# Editing a nanobody against FliT

The target was the flagellar protein FliT from Paenibacillus, or possibly one domain of it. The site lay on helices, with polar residues such as E9, Q10, Q13 and R59 alongside a hydrophobic group formed by L16, L66 and I69.

Target sequence: MDELVSELEQRTQQALAELTTMDIEQLSSYMEQRGMLMQALINATEGASPRDKEKLKDRIQAIVSLDPIFLQKLTKFRDQARAQLTKIDNGKTQKNAYDNQYDGDSYFFDKKK

Starting nanobody: QVQLQESGGGLVQPGGSLRLSCAASGSISSYNQVGWYRQPPGKQREWVATIYKSGSTEYADSVKGRFAISRDNAKNTVYLQMNDLKPEDTAVYYCNAVTARGISWGQGTQVTVSS

Here is the predicted structure of the unmutated complex.
């Protein structure tokens, strides 16, 4: 349990160090690894003494308190990607309408969701 | 919005010591954590040490036993005492604060360990 907290701390603090230079793929991979470590920690706490849990409480709370920072940046990346896909889809929709006029068959999906 | 200013960097010989200071504009006792990070020449920024709101401290393996992070809540200042300095400790050292509103970085202070 203490080893899991230490690994989660090191990875979290290193991700903070790199956050300004991370791309969406790096951040997504980190968040996946973070989730796996958090689940392993949850499982390990089932067997831990109340005193051991209390010793780790402040460290775990500090790690969890960083979730909004990572999630906010991930959301910004995904919003930026969605905006770019909307621009591409709009161009693609105009192209597909043009191609459909000459090639016969096409599909349109509602993109407002 | 938190403002952070590092000081105390300089040139030191291997085996020497330096103390870095990070002065904060707000009350550091309310921050979730304050940490030191460093960027060696040509490398990515890496974590060095953290002090949590509770006062608990953690260190990267590379500095454990040589560096000590501490804080003075009355002066709103976090310190990094660096002992037994090695050439690989050469970097720009950054202070970072995490608050409920987000993260803030200082501008950095240069530490050079050279014989």
């Amino acid at each position: 349990m203490d080893e899991l907290v230490s690994e989660l701390e090191q990875r979290t603090q290193q991700a903070l160090a790199e956050l300004t230079t991370m791309d969406i793929e790096q951040l997504s991979s980190y968040m996946e690894q973070r989730g796996m470590l958090m689940q392993a920690l949850i499982n390990a706490t089932e067997g831990a003494s109340p005193r051991d849990k209390e010793k780790l409480k402040d460290r775990i709370q500090a790690i969890v308190s960083l979730d909004p920072i990572f999630l906010q940046k991930l959301t910004k990346f995904r919003d930026q990607a969605r905006a770019q896909l909307t621009k591409i889809d709009n161009g693609k929709t105009q192209k597909n309408a043009y191609d459909n006029q000459y090639d016969g068959d096409s599909y349109f999906f509602d993109k407002k969701k | 919005q938190v403002q952070l200013q590092e000081s105390g960097g300089g040139l030191v010989q291997p085996g020497g010591s330096l103390r870095l200071s990070c002065a904060a504009s707000g009350s550091i006792s309310s921050y979730n954590q304050v940490g030191w990070y460093r960027q060696p020449p040509g490398k990515q920024r890496e974590w060095v040490a953290t002090i949590y709101k509770s006062g608990s401290t953690e260190y990267a393996d590379s500095v454990k036993g040589r560096f000590a992070i501490s804080r003075d809540n009355a002066k709103n200042t976090v310190y990094l005492q660096m002992n037994d300095l090695k050439p690989e400790d050469t970097a720009v050292y950054y202070c970072n604060a995490v608050t409920a509103r987000g993260i803030s970085w200082g501008q950095g202070t240069q530490v050079t360990v050279s014989s």

Residues are numbered sequentially along each chain, without an antibody numbering scheme. All structures and outcomes here came from computation, and none was measured. Each trial edited the current lead, initially the starting nanobody, and was compared with it.

At the start, the binder's framework residues Y37, Q44, R45 and W47 lay along the target stretch from Q10 to E18. CDR1 reached target Q13, CDR2 faced target E9, D58 and R59, and CDR3 met the hydrophobic group.

## The polar face and the hydrophobic patch

Trial 1 combined Q to R at position 33 in CDR1 with Y to I at position 52 in CDR2, and was predicted to be strongly deleterious. Binder Q33 had hydrogen bonded to target Q13, while binder Y52 had hydrogen bonded to target E9 and packed against E9, R59 and A62. The variant could not be placed reliably on the target. Both polar partnerships may have been disturbed, but neither edit could be blamed individually.

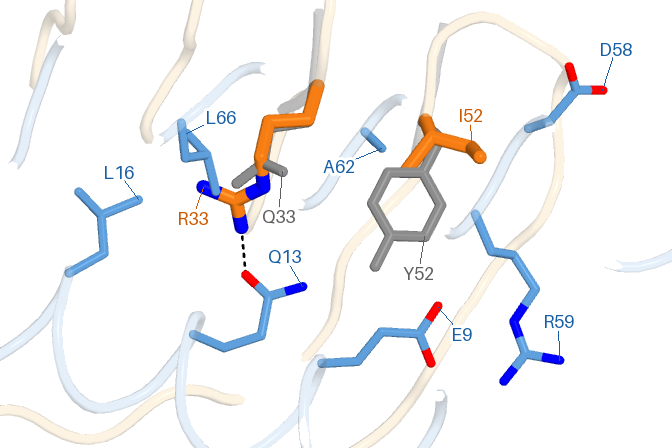
Q to R at position 33 and Y to I at position 52 near target E9, Q13 and R59, with old side chains gray, new ones orange and target residues blue. The close-ups each come from a single predicted structure, whose polar contacts are dashed; the text goes by what most predictions agree on, which may be fewer bonds.

Trial 2, S to R at position 54 in CDR2, was predicted to be neutral. A salt bridge to target D58 replaced the serine's hydrogen bond and packing there. Meanwhile, binder Y52 shifted its hydrogen bond from target E9 to Q13, so gains may have been offset by losses. The starting design remained the current lead.

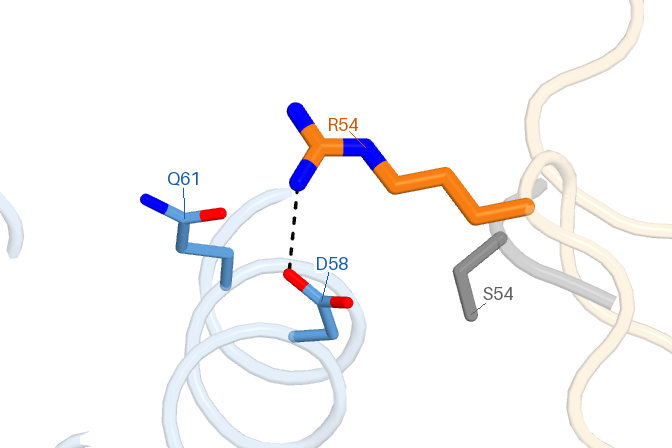
S to R at position 54, with target D58 and Q61.

Trial 3 made two CDR3 edits, G to L at position 102 and I to L at position 103, and the prediction was strongly deleterious. Binder G102 had made no stable contact, whereas I103 had packed against target L16 and I69. No dependable pose emerged, leaving no new contacts to explain the result.

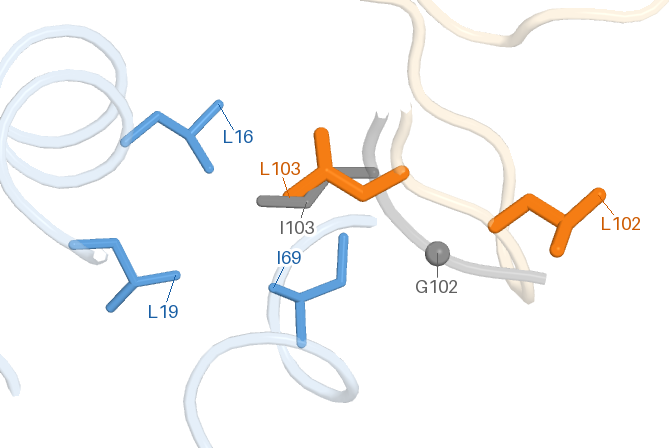
G to L at position 102 and I to L at position 103, overlaid on the earlier pose with target L16, L19 and I69.

In trial 4, I to L at position 103 alone was predicted to be neutral, and it was not kept. The leucine lost target L16 but still packed against I69, which binder V98 now reached too. This pointed to the leucine at position 102, alone or in combination, as the difficulty in trial 3.

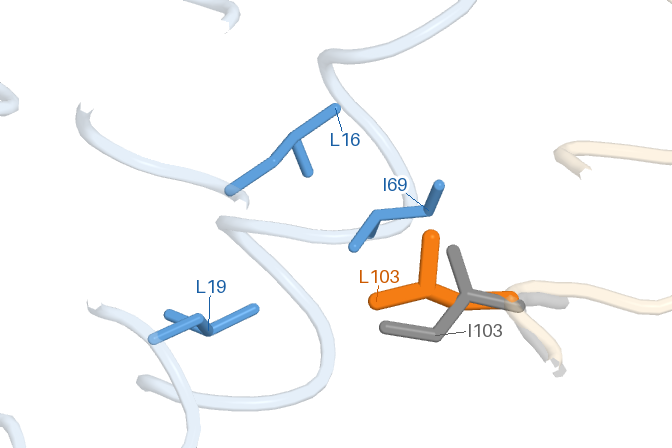
I to L at position 103, with target L16, L19 and I69.

## Around target E9

Trial 5 paired Y to R at position 52 with A to S at position 100 in CDR3, and was predicted to be beneficial. The arginine formed a salt bridge with target E9 in place of the tyrosine's hydrogen bond and packing. Position 100 had no stable contact before or after. Elsewhere, binder T50 engaged target Q13, binder Q33 packed against target L66, and binder E58 lost its salt bridge to target R59. Charge pairing with E9 was a plausible explanation, although the edits were not tested separately. Both entered the current lead.

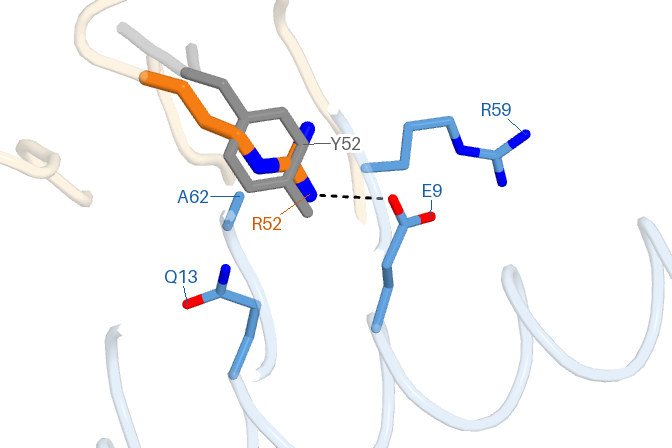
Y to R at position 52, with target E9, Q13, R59 and A62.

For trial 6, R to F at position 52 together with I to L at position 103, the prediction was deleterious. Phenylalanine packed against target A62 but could not replace the salt bridge to E9. The leucine preserved packing on target L16 and I69 and had been neutral earlier, making position 52 the likelier cause.

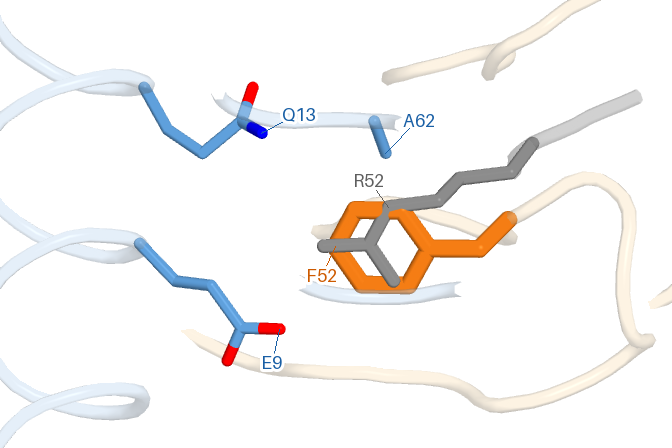
R to F at position 52, with target E9, Q13 and A62.

Trial 7 changed R to K at position 52 and E to A at position 58, both in CDR2, a pair predicted to be strongly deleterious. Both original residues had contacted target E9, and the variant found no reliable pose. Lysine retained the charge but has less reach than arginine, while alanine offered little surface for packing. Either shortfall might have mattered.

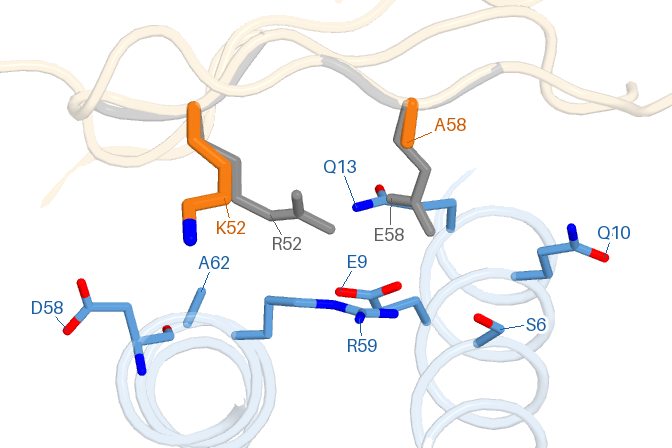
R to K at position 52 and E to A at position 58, overlaid on the earlier pose with target E9, Q13 and R59.

## The margins of the interface

Trial 8, R to K at position 101 in CDR3, came out neutral in the prediction. Neither side chain held a stable contact with the target, so this conservative exchange had little to alter. It was not carried forward.

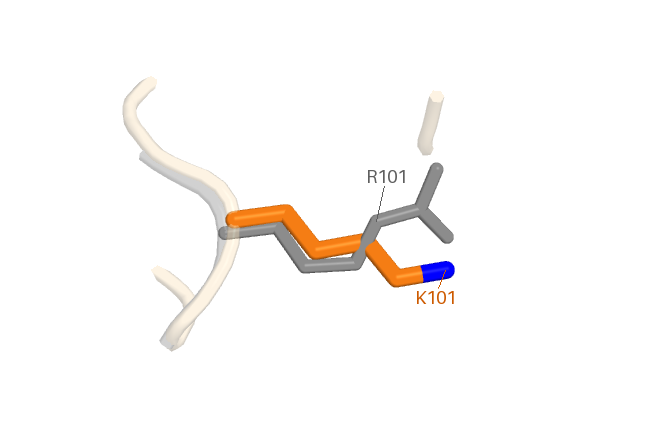
R to K at position 101, with no target residue close enough to draw.

Trial 9 joined N to D at position 32 in CDR1 with I to V at position 103, and was also predicted to be neutral. Binder N32 had only grazed target S65, and aspartate made no lasting contact. The shorter valine gave up target L16 but kept I69, apparently enough hydrophobic contact for this position. Neither edit was retained.

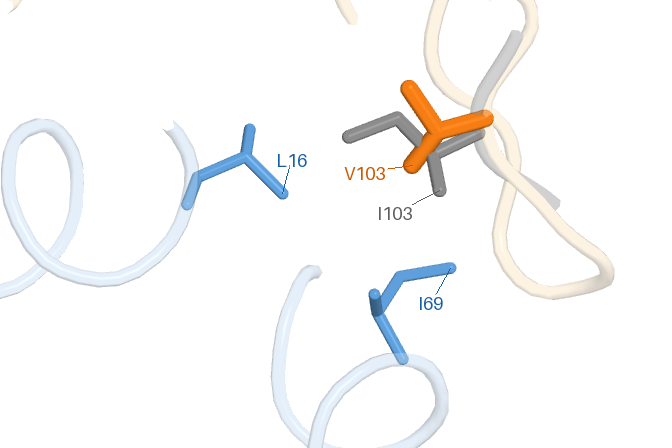
I to V at position 103, with target L16 and I69.

In trial 10, T to L at position 57 in CDR2 was predicted to be neutral, leaving the current lead in place. Neither residue engaged the target. The salt bridge between binder R52 and target E9 disappeared without an evident penalty, a caution against explaining everything by one modelled contact.

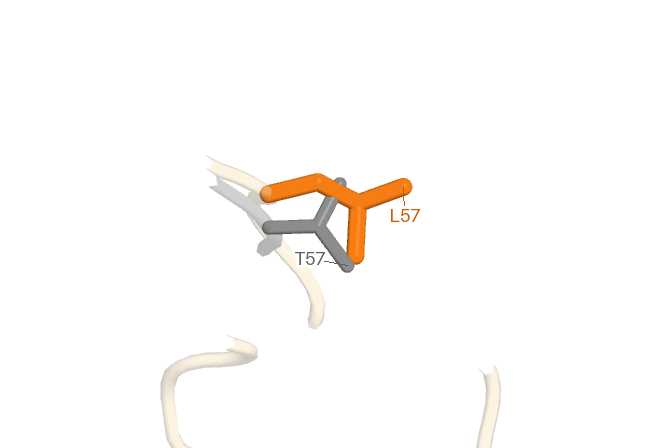
T to L at position 57, with no target residue close enough to draw.

A neutral prediction followed for trial 11, N to A at position 32. Alanine lost the asparagine's faint contact with target S65, which seemed to contribute little in this design. The current lead kept N32.

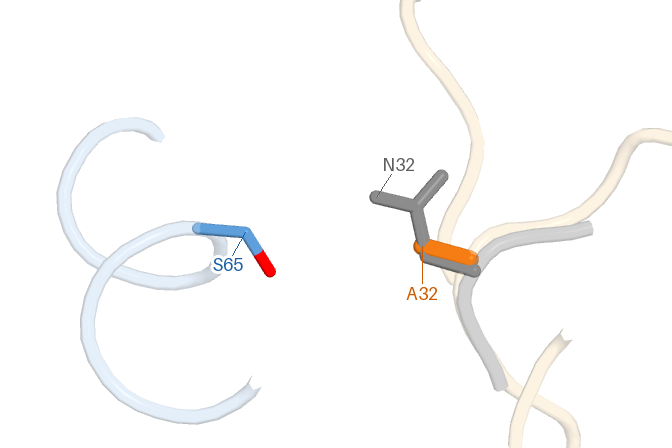
N to A at position 32, with target S65.

## Facing target Q13 and E9

Trial 12, Q to T at position 33, was predicted to be strongly deleterious. Glutamine had hydrogen bonded to target Q13 and packed against L66, whereas threonine maintained no contact. Although also polar, threonine is shorter and branches near the backbone, so it probably could not span the gap.

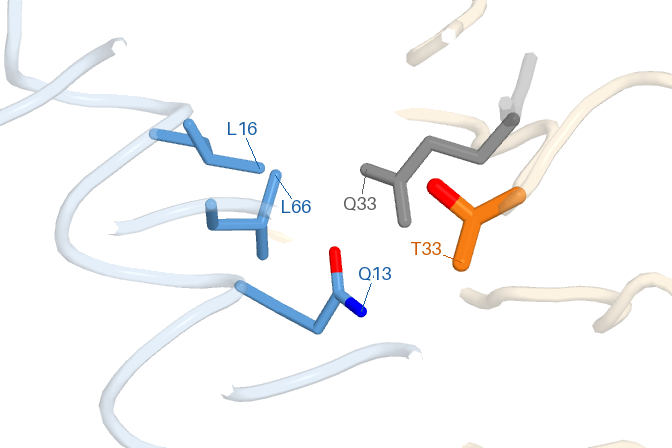
Q to T at position 33, with target Q13, L16 and L66.

For trial 13, R to E at position 52, the predicted effect was strongly deleterious. The edit put a negative charge where arginine had paired with target E9, and no trustworthy pose remained. Repulsion between the acids was a reasonable inference, consistent with the poorer result when phenylalanine removed the positive charge.

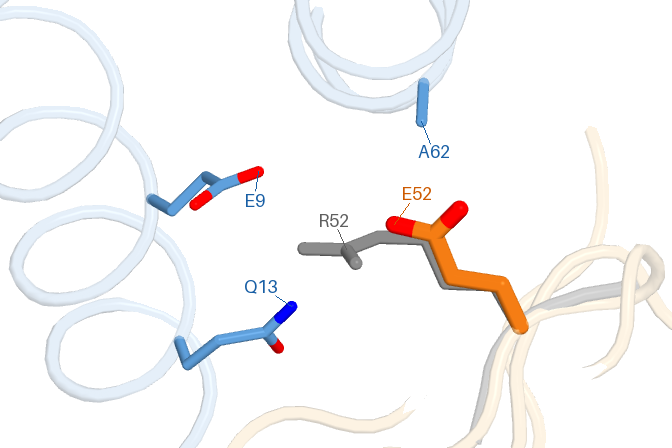
R to E at position 52, overlaid on the earlier pose with target E9, Q13 and A62.

## CDR3 beside target L66 and I69

In trial 14, G to E at position 102 was predicted to be beneficial. Glycine had made no stable contact, and glutamate merely brushed target I69. Binder N32 now hydrogen bonded to target S65 and packed against L66, while binder Q33 and V98 lost their packing on L66. The glutamate's own contact did not explain the gain, which may have come from a resettling of the loops. Given trial 3, simply adding a side chain here seemed insufficient. This variant became the current lead.

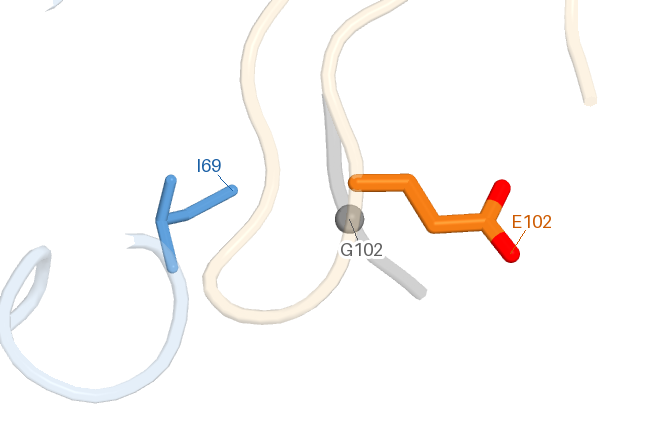
G to E at position 102, with target I69.

Trial 15, V to F at position 98 in CDR3, gave a strongly deleterious prediction. Valine had lightly touched target L16, L66 and I69, and phenylalanine packed against L16 and L66. However, binder N32 lost its packing on target L66, as did binder T50 on target Q13. The ring suited the patch chemically, but its bulk may have pushed neighboring contacts apart.

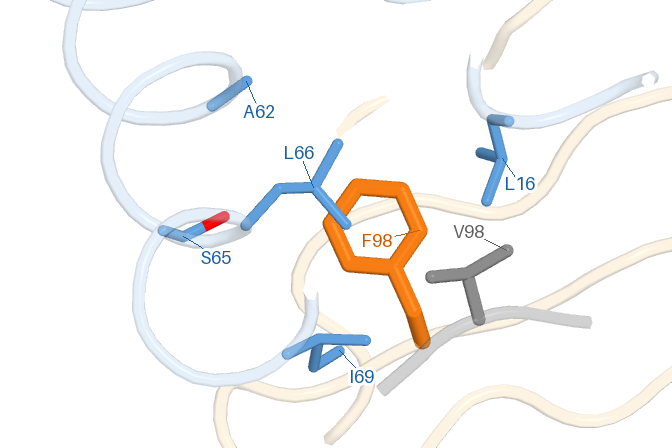
V to F at position 98, with target L16, L66 and I69.

## The CDR2 and CDR3 flanks

Trial 16 changed E to L at position 58, an edit predicted to be beneficial. Glutamate had packed against target E9 while bringing a like charge close to it. Leucine kept the packing and presumably relieved the repulsion. Binder R52 also gained packing on target E9 and A62, though it approached the positive R59. Unlike the alanine in trial 7, leucine removed the charge while preserving bulk, and it had R52 beside it. The edit joined the current lead.

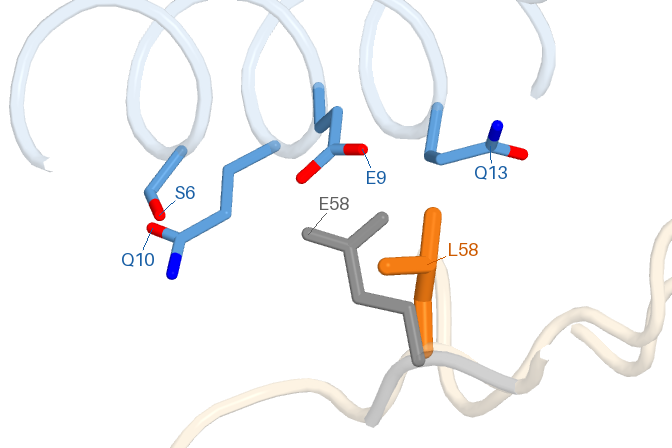
E to L at position 58, with target S6, E9, Q10 and Q13.

Trial 17, I to V at position 103, was predicted to be neutral. Both side chains packed against target I69, again suggesting tolerance for different aliphatic shapes. The current lead kept isoleucine.

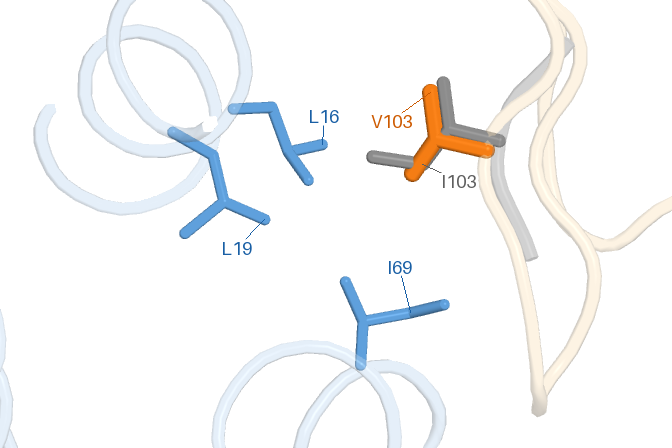
I to V at position 103, with target L16, L19 and I69.

Trial 18 combined S to N at position 100 with R to N at position 101, for a predicted neutral effect. In the current lead, binder S100 had come to share a backbone hydrogen bond with target I69, and this was lost. Binder N101 packed against target P68, where arginine had only skimmed I69 and Q72. Binder N32 released target S65 and L66 as binder Q33 and V98 regained L66. These exchanges apparently balanced, and neither edit was kept.

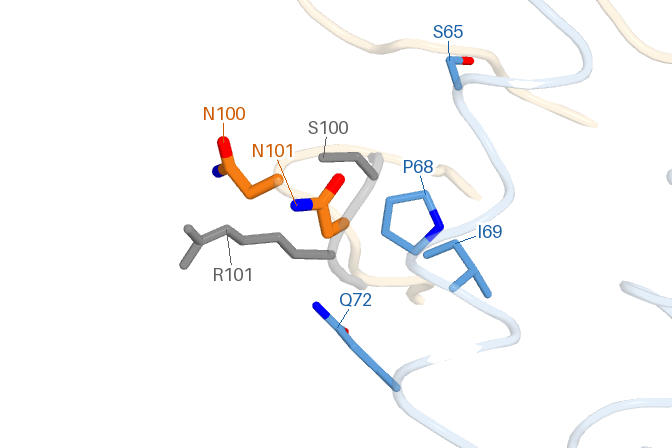
S to N at position 100 and R to N at position 101, with target S65, P68, I69 and Q72.

In trial 19, T to R at position 50 in CDR2 was predicted to be deleterious. Arginine still packed against target Q13 but lacked the threonine's hydrogen bond. Binder R52 also lost its packing and salt bridge with target E9. A second long, positive side chain may have crowded or repelled it.

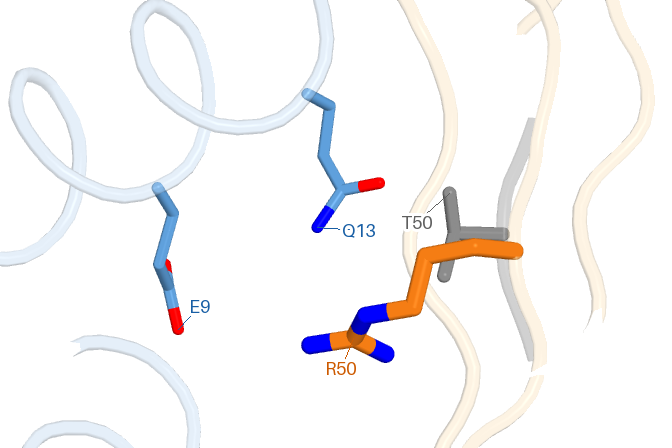
T to R at position 50, with target E9 and Q13.

## What the predictions favored

The best design came from trial 16 and was predicted to be far better than the start, with a confidently modelled interface. It carried Y to R at position 52, E to L at position 58, A to S at position 100 and G to E at position 102.

Final nanobody: QVQLQESGGGLVQPGGSLRLSCAASGSISSYNQVGWYRQPPGKQREWVATIRKSGSTLYADSVKGRFAISRDNAKNTVYLQMNDLKPEDTAVYYCNAVTSREISWGQGTQVTVSS

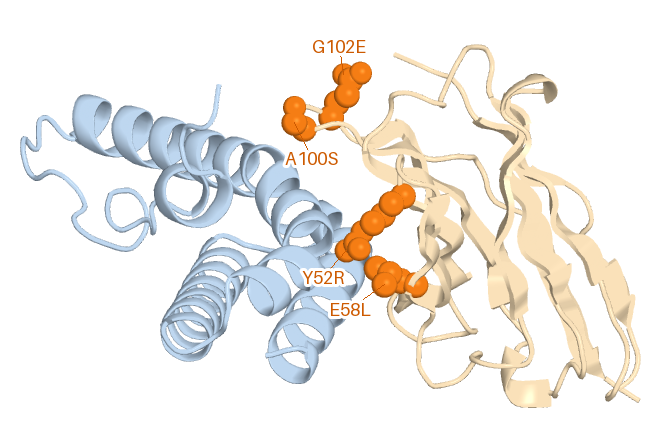
The final complex, with the target pale blue, the binder pale orange and side chains differing from the start as orange spheres.

Around target E9, the predictions favored arginine at binder position 52 and an uncharged packing residue, leucine, at 58. At target Q13, they favored hydrogen bonding side chains of suitable length: glutamine at 33 and the compact threonine at 50. Binder framework residues Y37, Q44, R45 and W47 supported the interface along target Q10 to T20, but were never edited.

At the hydrophobic patch, modest aliphatic residues were sufficient, with valine at binder position 98 and isoleucine, leucine or valine at 103. Glutamate was favored at 102, probably indirectly, while positions 32, 54, 57, 100 and 101 tolerated the changes tried. The predictions argued against an acid facing target E9, a short side chain at binder position 33, bulky replacements at 50 or 98, and probably leucine at 102.